# Fitting a nanobody to an acidic glycosyl transferase domain protein

How do you bind a surface where carboxylates sit among methionines and prolines? Covering nonpolar atoms generally pays, but taking water away from an acidic side chain is costly unless the binder supplies a partner for it. That is the problem posed by this target, a glycosyl transferase family 3 N-terminal domain-containing protein from Gammaproteobacteria.

Target sequence: MQDEDIMTGEMLVETVENQLADGNPIQVKETLMRLMMTGTPREEAIEMIACALSVEVFDVVKNGGSFDLKRYAENLSALPDMPWEFED

Starting nanobody (VHH): QGQLVESGGGLVQPGGSLRLSCADAGSTYRTIMMAWYRQAPGKERELVARIWSSGIATYADFVKGRFTISRDNAKSTLYLQMNSLKPEDTAMYYCARLAFTDFLLTRYWGQGTRVTVSA

Computed backbone of the complex, before any changes:
């Protein structure tokens, strides 16, 4: 059982897999299918999606924000590009 | 934890070419993506190109086909082939790697290599 204050890369990937299994948000499955159809191996596509998810997780965990589905969907649509990294 | 070490920068005339290299010494954490960034004097650091482990690459709009990012996974080395260089490409160029760690995603930076394009 992991400490609730720690979020690992494995947990990000697991969360993406859970989103796929639940079909919620549907944009995750749509993005996975698009990335694979354009040549991205599944494992790497999941990692790309996890990068987009990490924005939401960081905001919730570190800044006290709430999950923003609109932002998540916009970031998913940009993959394999990650425009949010410019704000580093 | 390994360090990123850039090389290949220098002074070149407009229209010239340079190839930057970045040695990734490796680490406990798997690299999922590598990138080149640049920072000109008085400007914010900006993405130039990124490459995923499978070889999928994306480029900033200003590159316009002049630069090619590549990676030799066996040697853990990242490259940036820069052709048709312009004075506005003058900047400090930084290598970066993104890895999954015990604390989310972590980006690691190199020290940079200087590129100067002038007549």
């Amino acid at each position: 059982m992991q400490d609730e204050d720690i979020m690992t890369g494995e947990m990000l990937v697991e969360t993406v897999e859970n989103q796929l299994a639940d079909g919620n948000p549907i944009q995750v499955k749509e993005t996975l299918m698009r990335l694979m159809m354009t040549g991205t191996p599944r494992e790497e596509a999941i990692e790309m999606i996890a990068c987009a998810l990490s924005v939401e997780v960081f905001d919730v965990v570190k800044n006290g924000g709430s999950f923003d589905l609109k932002r998540y969907a916009e970031n998913l649509s940009a993959l394999p590009d990650m425009p949010w990294e410019f704000e580093d | 934890q390994g360090q990123l070490v850039e090389s290949g920068g220098g002074l070149v005339q407009p229209g010239g070419s340079l190839r930057l290299s970045c040695a990734d010494a490796g680490s406990t954490y798997r690299t999922i993506m590598m990138a080149w960034y640049r920072q000109a004097p008085g400007k914010e650091r900006e993405l130039v190109a990124r490459i995923w482990s499978s070889g999928i690459a994306t480029y900033a709009d200003f590159v316009k086909g002049r630069f090619t990012i590549s990676r030799d996974n066996a040697k853990s080395t990242l490259y940036l082939q820069m052709n048709s260089l312009k004075p506005e490409d003058t900047a400090m160029y930084y290598c970066a790697r993104l890895a999954f760690t015990d604390f989310l995603l972590t980006r690691y930076w190199g020290q940079g290599t200087r590129v100067t394009v002038s007549a």

Every structure and outcome here is a prediction from modeled target-binder complexes, and none is measured. Numbering runs sequentially along each chain, without an antibody scheme. Each round mutates the binder and is compared with the reference, the best design so far.

## Round 1: tryptophan in place of Ile56

The starting design has no reliable pose, so the partners of Ile56 in CDR2 are unknown. Swapping in tryptophan is predicted to leave a weaker binder. The variant cannot be placed reliably either, so crowding by the larger ring is only a guess.

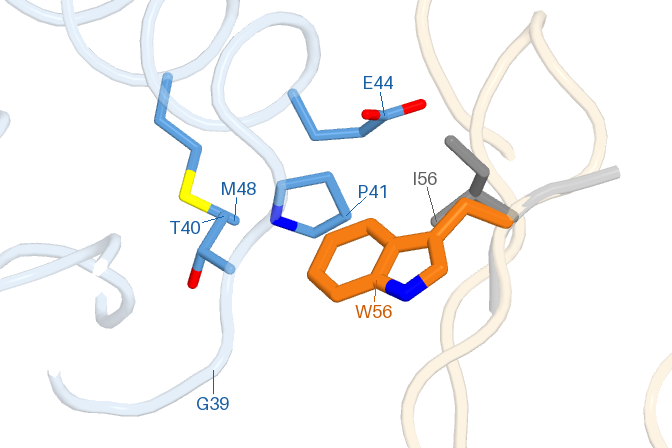
Tryptophan (orange) in place of Ile56 (gray) near target Thr40, Pro41 and Glu44 (blue), with the old binder laid onto the new pose. In every panel, a dashed line is a polar contact in that particular model; the description keeps to bonds found in a majority of the models.

## Round 2: serine in place of Arg50, aspartate in place of Ser54

These CDR2 mutations, at positions with no established contacts, remove a positive charge and add a negative one. The pair probably impairs binding, according to the prediction. No dependable pose emerges, though a more negative loop plausibly suits an acidic target poorly.

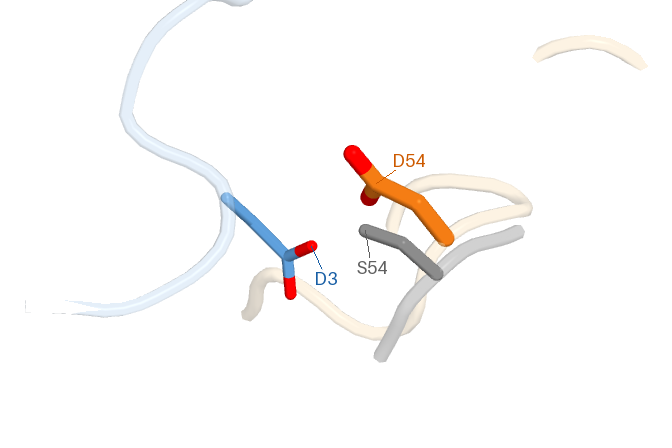
Aspartate in place of Ser54 with target Asp3, the old binder overlaid on the new pose.

## Round 3: asparagine in place of Trp52

A large CDR2 aromatic, its partners unresolved, becomes a small amide. Modeling this mutation suggests poorer binding. Lost nonpolar surface may be responsible, but there is no trustworthy geometry to check that against.

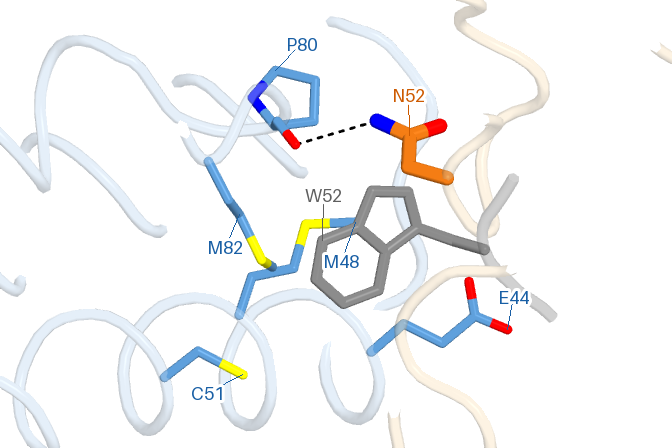
Asparagine in place of Trp52, with target Met48, Cys51 and Met82.

## Round 4: valine in place of Thr101, asparagine in place of Asp102

These CDR3 neighbors, neither with assigned contacts, keep roughly their shapes while losing a hydroxyl and a charge. Swapping in both is expected to weaken binding. The pose remains uncertain, and the two effects cannot be separated.

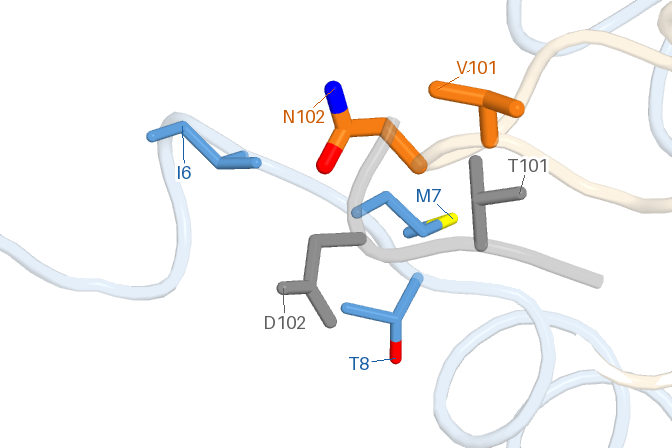
Valine and asparagine in place of Thr101 and Asp102, with target Ile6, Met7 and Thr8.

## Round 5: aspartate in place of Phe100

Here a CDR3 ring with unknown partners gives way to a short carboxylate. The model says this probably impairs binding. No reliable contacts explain it, although trading nonpolar surface for another negative charge could be costly against this target.

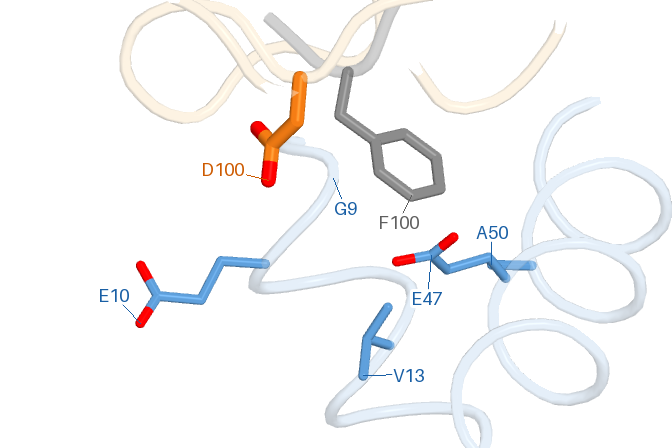
Aspartate in place of Phe100, with target Gly9, Glu10 and Glu47.

## Round 6: glutamine in place of Trp52

Trp52 in CDR2, still without defined contacts, now becomes an amide one carbon longer than asparagine. The prediction points to poorer binding. The complex stays unresolved, but extra reach apparently cannot stand in for the ring.

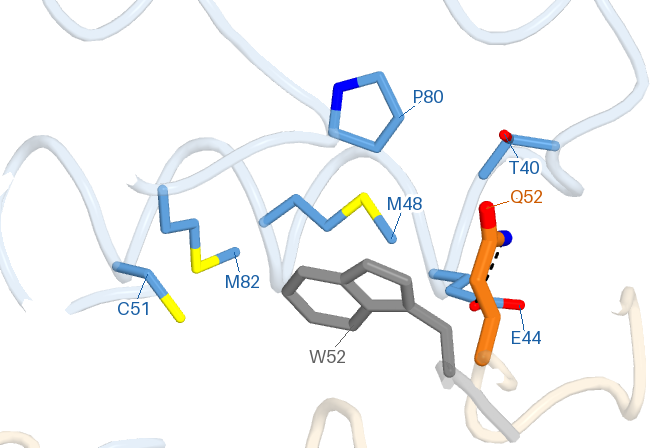
Glutamine in place of Trp52, with target Glu44, Met48 and Pro80.

## Round 7: serine in place of Arg50

This isolates one CDR2 mutation from round 2, with the arginine's partners still unknown. Swapping in serine alone is predicted to give a weaker binder. There is again no settled pose, but the earlier loss need not have come from Asp54. The starting design remains the reference.

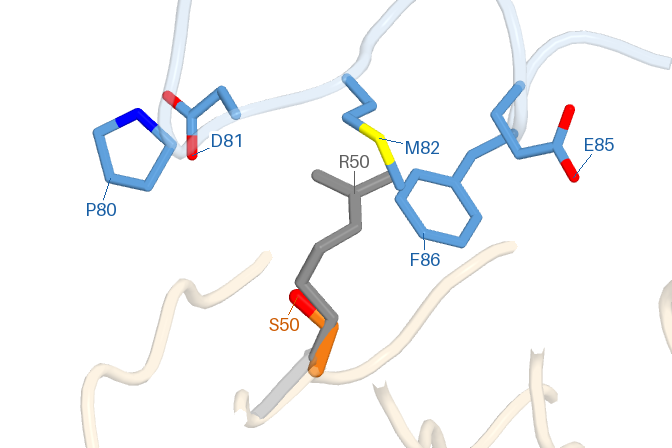
Serine in place of Arg50, with target Asp81, Met82 and Glu85.

## Round 8: lysine in place of Arg30, leucine in place of Phe100

One mutation keeps a positive charge in CDR1, and the other keeps a hydrophobe in CDR3. Neither old residue has assignable contacts. Together they probably improve binding, and by a large computed margin.

The nanobody now adopts a well-defined pose. Lys30 forms salt bridges with the target's helical Glu43 and Glu47, while Leu100 rests against target Gly9. Glycine leaves the helix backbone exposed, and leucine may fit there more easily than a rigid ring, but neither mutation can be credited alone. Both carry forward in the new reference.

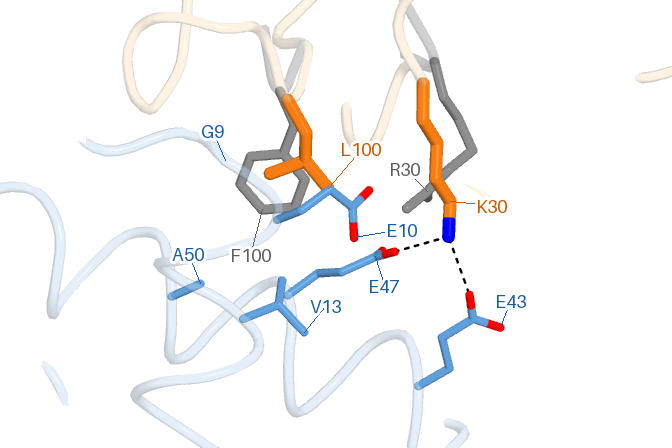
Lysine in place of Arg30 and leucine in place of Phe100, with target Gly9, Glu43 and Glu47.

## Round 9: arginine in place of Trp52

In this reference, Trp52 lies against target Glu44, Met48, Cys51 and Met82, and hydrogen bonds to the backbone of target Pro80. Modeling arginine here suggests far poorer binding. The defined pose is lost. Although the target is acidic, this patch is rich in sulfur-containing side chains and probably offers little to a buried charge.

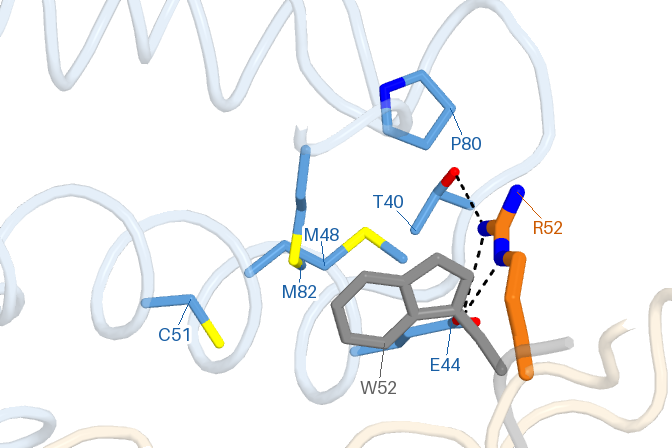
Arginine in place of Trp52, with target Met48, Cys51 and Met82.

## Round 10: tyrosine in place of both Lys30 and Met33

Within CDR1, Lys30 pairs with target Glu43 and Glu47, whereas Met33 only grazes target Met82 and Glu85. Swapping in two tyrosines is predicted to leave a much weaker binder. No reliable pose survives. Tyrosine cannot make the salt bridges, but added bulk at position 33 could also contribute.

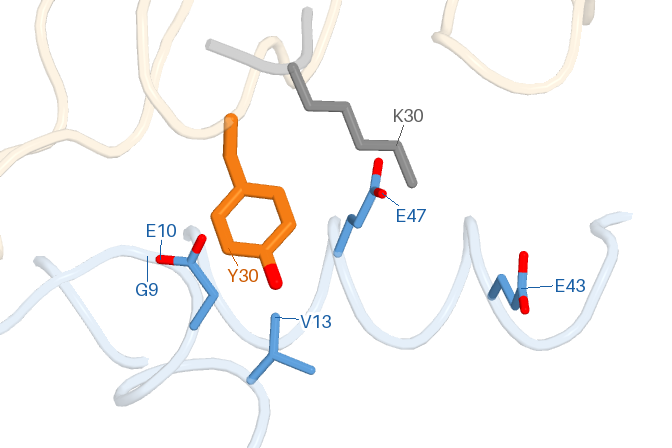
Tyrosine in place of Lys30, with target Glu43 and Glu47.

## Round 11: threonine in place of Ile56

Ile56 in CDR2 sits against target Thr40 and Pro80. Threonine keeps the branching but is smaller and polar. By the prediction, it probably impairs binding severely, and the placement becomes uncertain. Since tryptophan also lost ground in the starting design, the position seems to prefer a medium-sized hydrophobe.

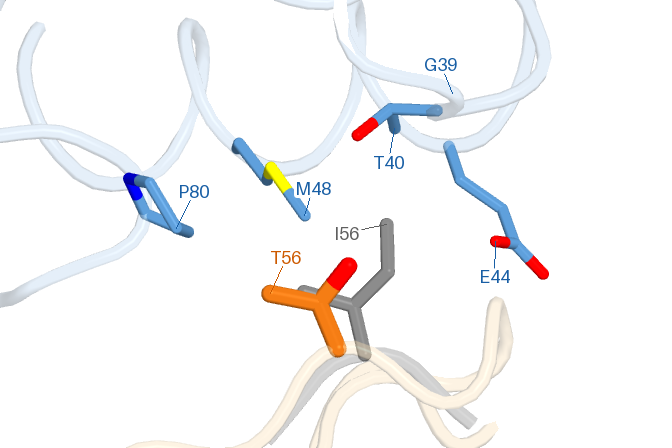
Threonine in place of Ile56, with target Thr40 and Pro80.

## Round 12: arginine in place of Met33

Met33 in CDR1 makes only glancing contact with target Met82 and Glu85. The calculation for arginine suggests much poorer binding. With no credible pose, there is no evidence of a salt bridge to the nearby glutamate. A long, charged side chain may simply lack room.

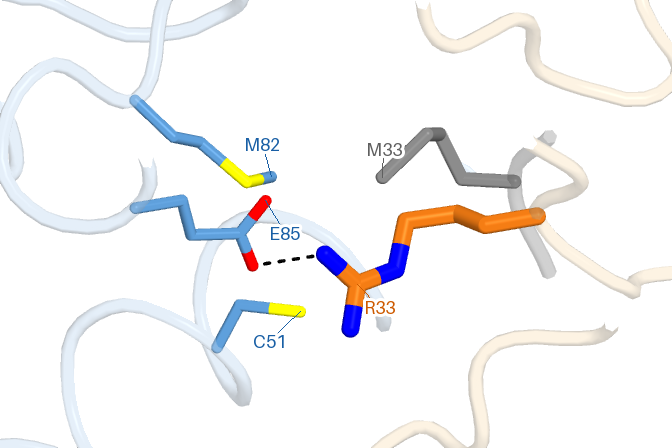
Arginine in place of Met33, with target Cys51, Met82 and Glu85.

## Round 13: tyrosine in place of Asp102

Asp102 in CDR3 brushes the target loop at Ile6, Met7 and Thr8. Swapping in tyrosine is expected to weaken binding greatly, and the model no longer settles on a pose. Such light contacts do not explain the loss. Perhaps aspartate helps shape CDR3.

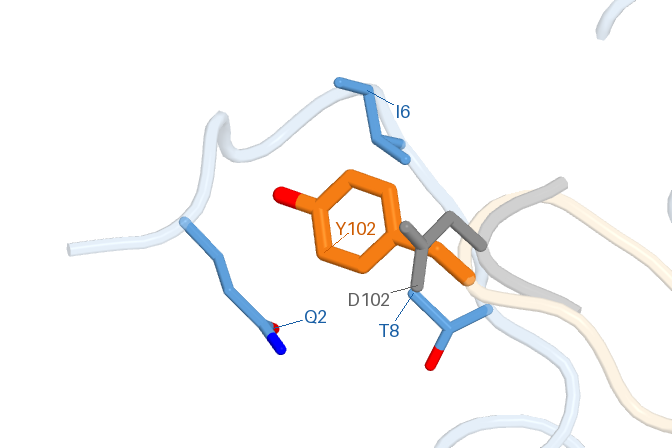
Tyrosine in place of Asp102, with target Gln2, Ile6 and Thr8.

## Round 14: glycine in place of Leu104

Leu104 in CDR3 nestles against target Met7, Leu12, Val57 and Phe58, and shares a backbone-to-backbone hydrogen bond with that methionine. Glycine probably improves binding, with a large predicted gain.

The side-chain packing disappears while the hydrogen bond stays, so contacts alone do not explain this result. Glycine allows backbone angles that leucine disfavors, and it may relieve strain or crowding in the loop. Gly104 joins the reference.

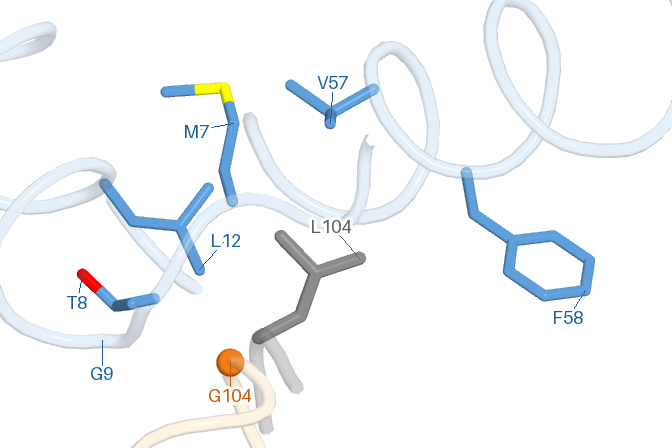
Glycine in place of Leu104, with target Met7, Leu12, Val57 and Phe58.

## Round 15: serine in place of Leu100

Leu100 in CDR3 covers target Gly9. Modeling serine here suggests poorer binding. It only skims target Gly9 and Glu10, and new packing between binder Trp52 and target Pro80 does not make up the difference. Together with the aspartate result, this implies that small polar residues cover the spot inadequately.

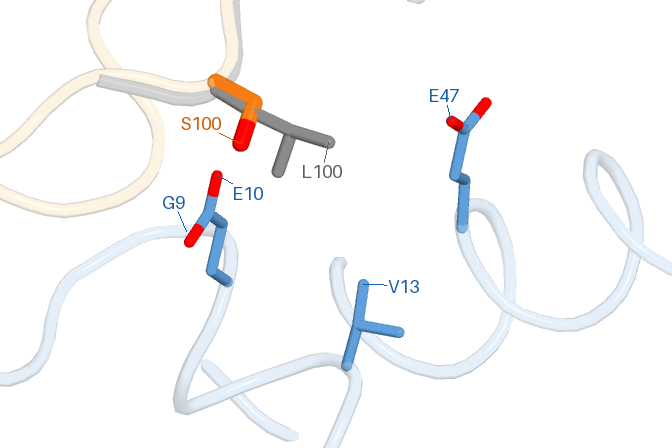
Serine in place of Leu100, with target Gly9 and Glu10.

## Round 16: isoleucine in place of Trp52

Trp52 still contacts target Glu44, Met48, Cys51 and Met82 and bonds to the target backbone at Pro80. Swapping in isoleucine, another hydrophobe, is predicted to leave a far weaker binder. The pose becomes unreliable, suggesting that nonpolar character alone cannot replace the indole's broad face and hydrogen bond donor.

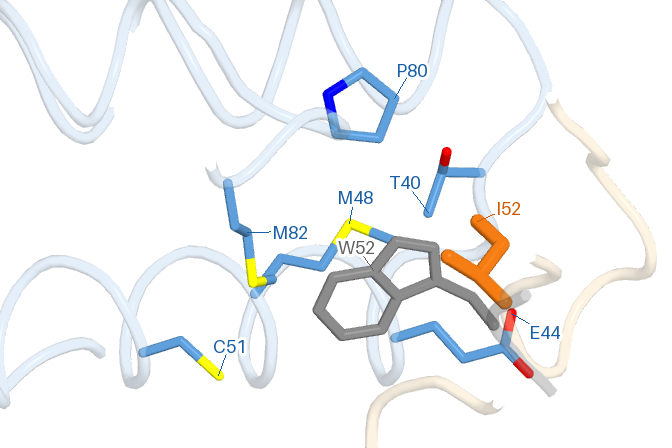
Isoleucine in place of Trp52, with target Met48, Pro80 and Met82.

## Round 17: asparagine in place of Met33

Met33 in CDR1 now has just a faint contact with target Met82. The shorter, polar asparagine probably improves binding, according to the model.

Asn33 touches that methionine just as lightly, and the contact changes lie elsewhere. Binder Trp52 gains packing against target Pro80, binder Arg107 gains a salt bridge to target Asp88, and binder Arg50 loses one to target Asp81. A compact residue may let the interface settle differently, consistent with the losses in the arginine and double-tyrosine variants. Asn33 is carried forward.

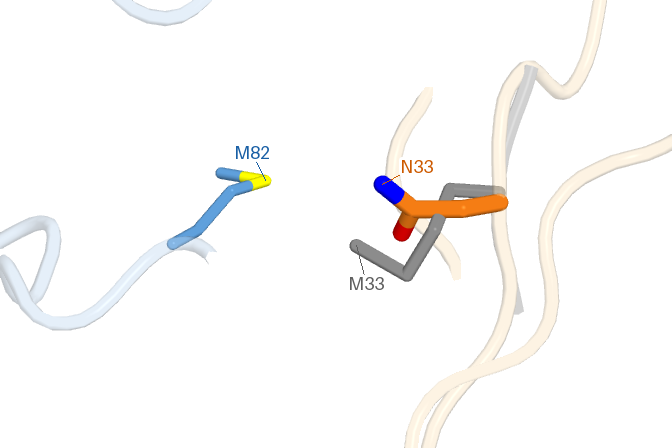
Asparagine in place of Met33, with target Met82.

## Round 18: methionine in place of Trp52

Trp52 now fits against target Glu44, Met48, Cys51, Pro80 and Met82, keeping its hydrogen bond. The prediction for flexible, nonpolar methionine suggests far poorer binding, with no dependable pose. Like the other replacements here, it probably cannot reproduce the indole's combination of shape and hydrogen bonding. The reference stands.

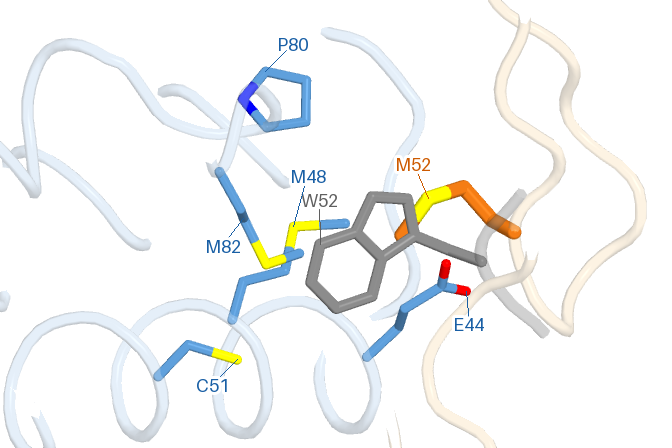
Methionine in place of Trp52, with target Met48, Cys51 and Pro80.

## The resulting design

The best design overall comes from round 17. It differs from the start by Lys30, Asn33, Leu100 and Gly104, and is predicted to bind far better, with a confidently modeled interface.

Final sequence: QGQLVESGGGLVQPGGSLRLSCADAGSTYKTINMAWYRQAPGKERELVARIWSSGIATYADFVKGRFTISRDNAKSTLYLQMNSLKPEDTAMYYCARLALTDFGLTRYWGQGTRVTVSA

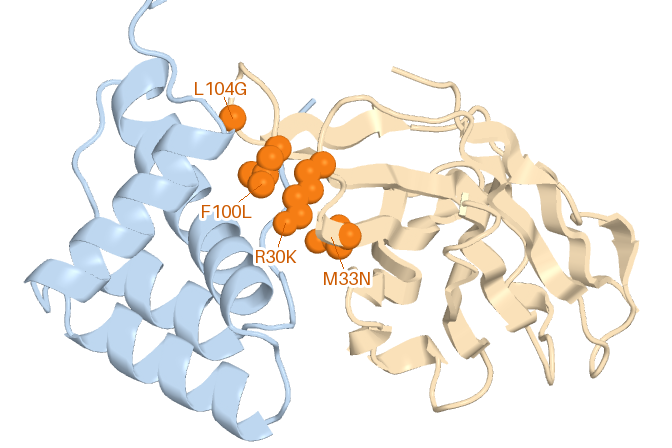
The final complex, with the target pale blue, the binder pale orange and side chains that differ from the start as orange spheres.

## What this target wants from a binder

The predictions favor a CDR2 built around Trp52, whose ring meets the target's methionine-rich patch, with a medium hydrophobe such as Ile56 alongside. In the final model, binder Ser53 and Ser54 hydrogen bond to target Glu44, binder Thr58 does so to target Asp81, and binder Arg50 lies against target Met82.

The surrounding acids find positive partners: binder Lys30 for target Glu43 and Glu47, and binder Arg107 for target Glu85 and Asp88. Framework Tyr37 and Trp109 add hydrogen bonds to that second pair, although these two and Arg107 are untested by mutation.

In CDR3, the predictions favor leucine at 100, aspartate at 102 and glycine at 104. The backbones of Thr101 and Gly104 bond to target Gly9 and Met7 respectively, while binder Leu105 covers target Leu12 and Cys51. In CDR1, position 33 does best with compact, neutral asparagine.

The models argue against replacing Trp52, putting small polar residues at 50, 56 or 100, and adding bulk at 33, 56 or 102, even where the existing side chain hardly meets the target.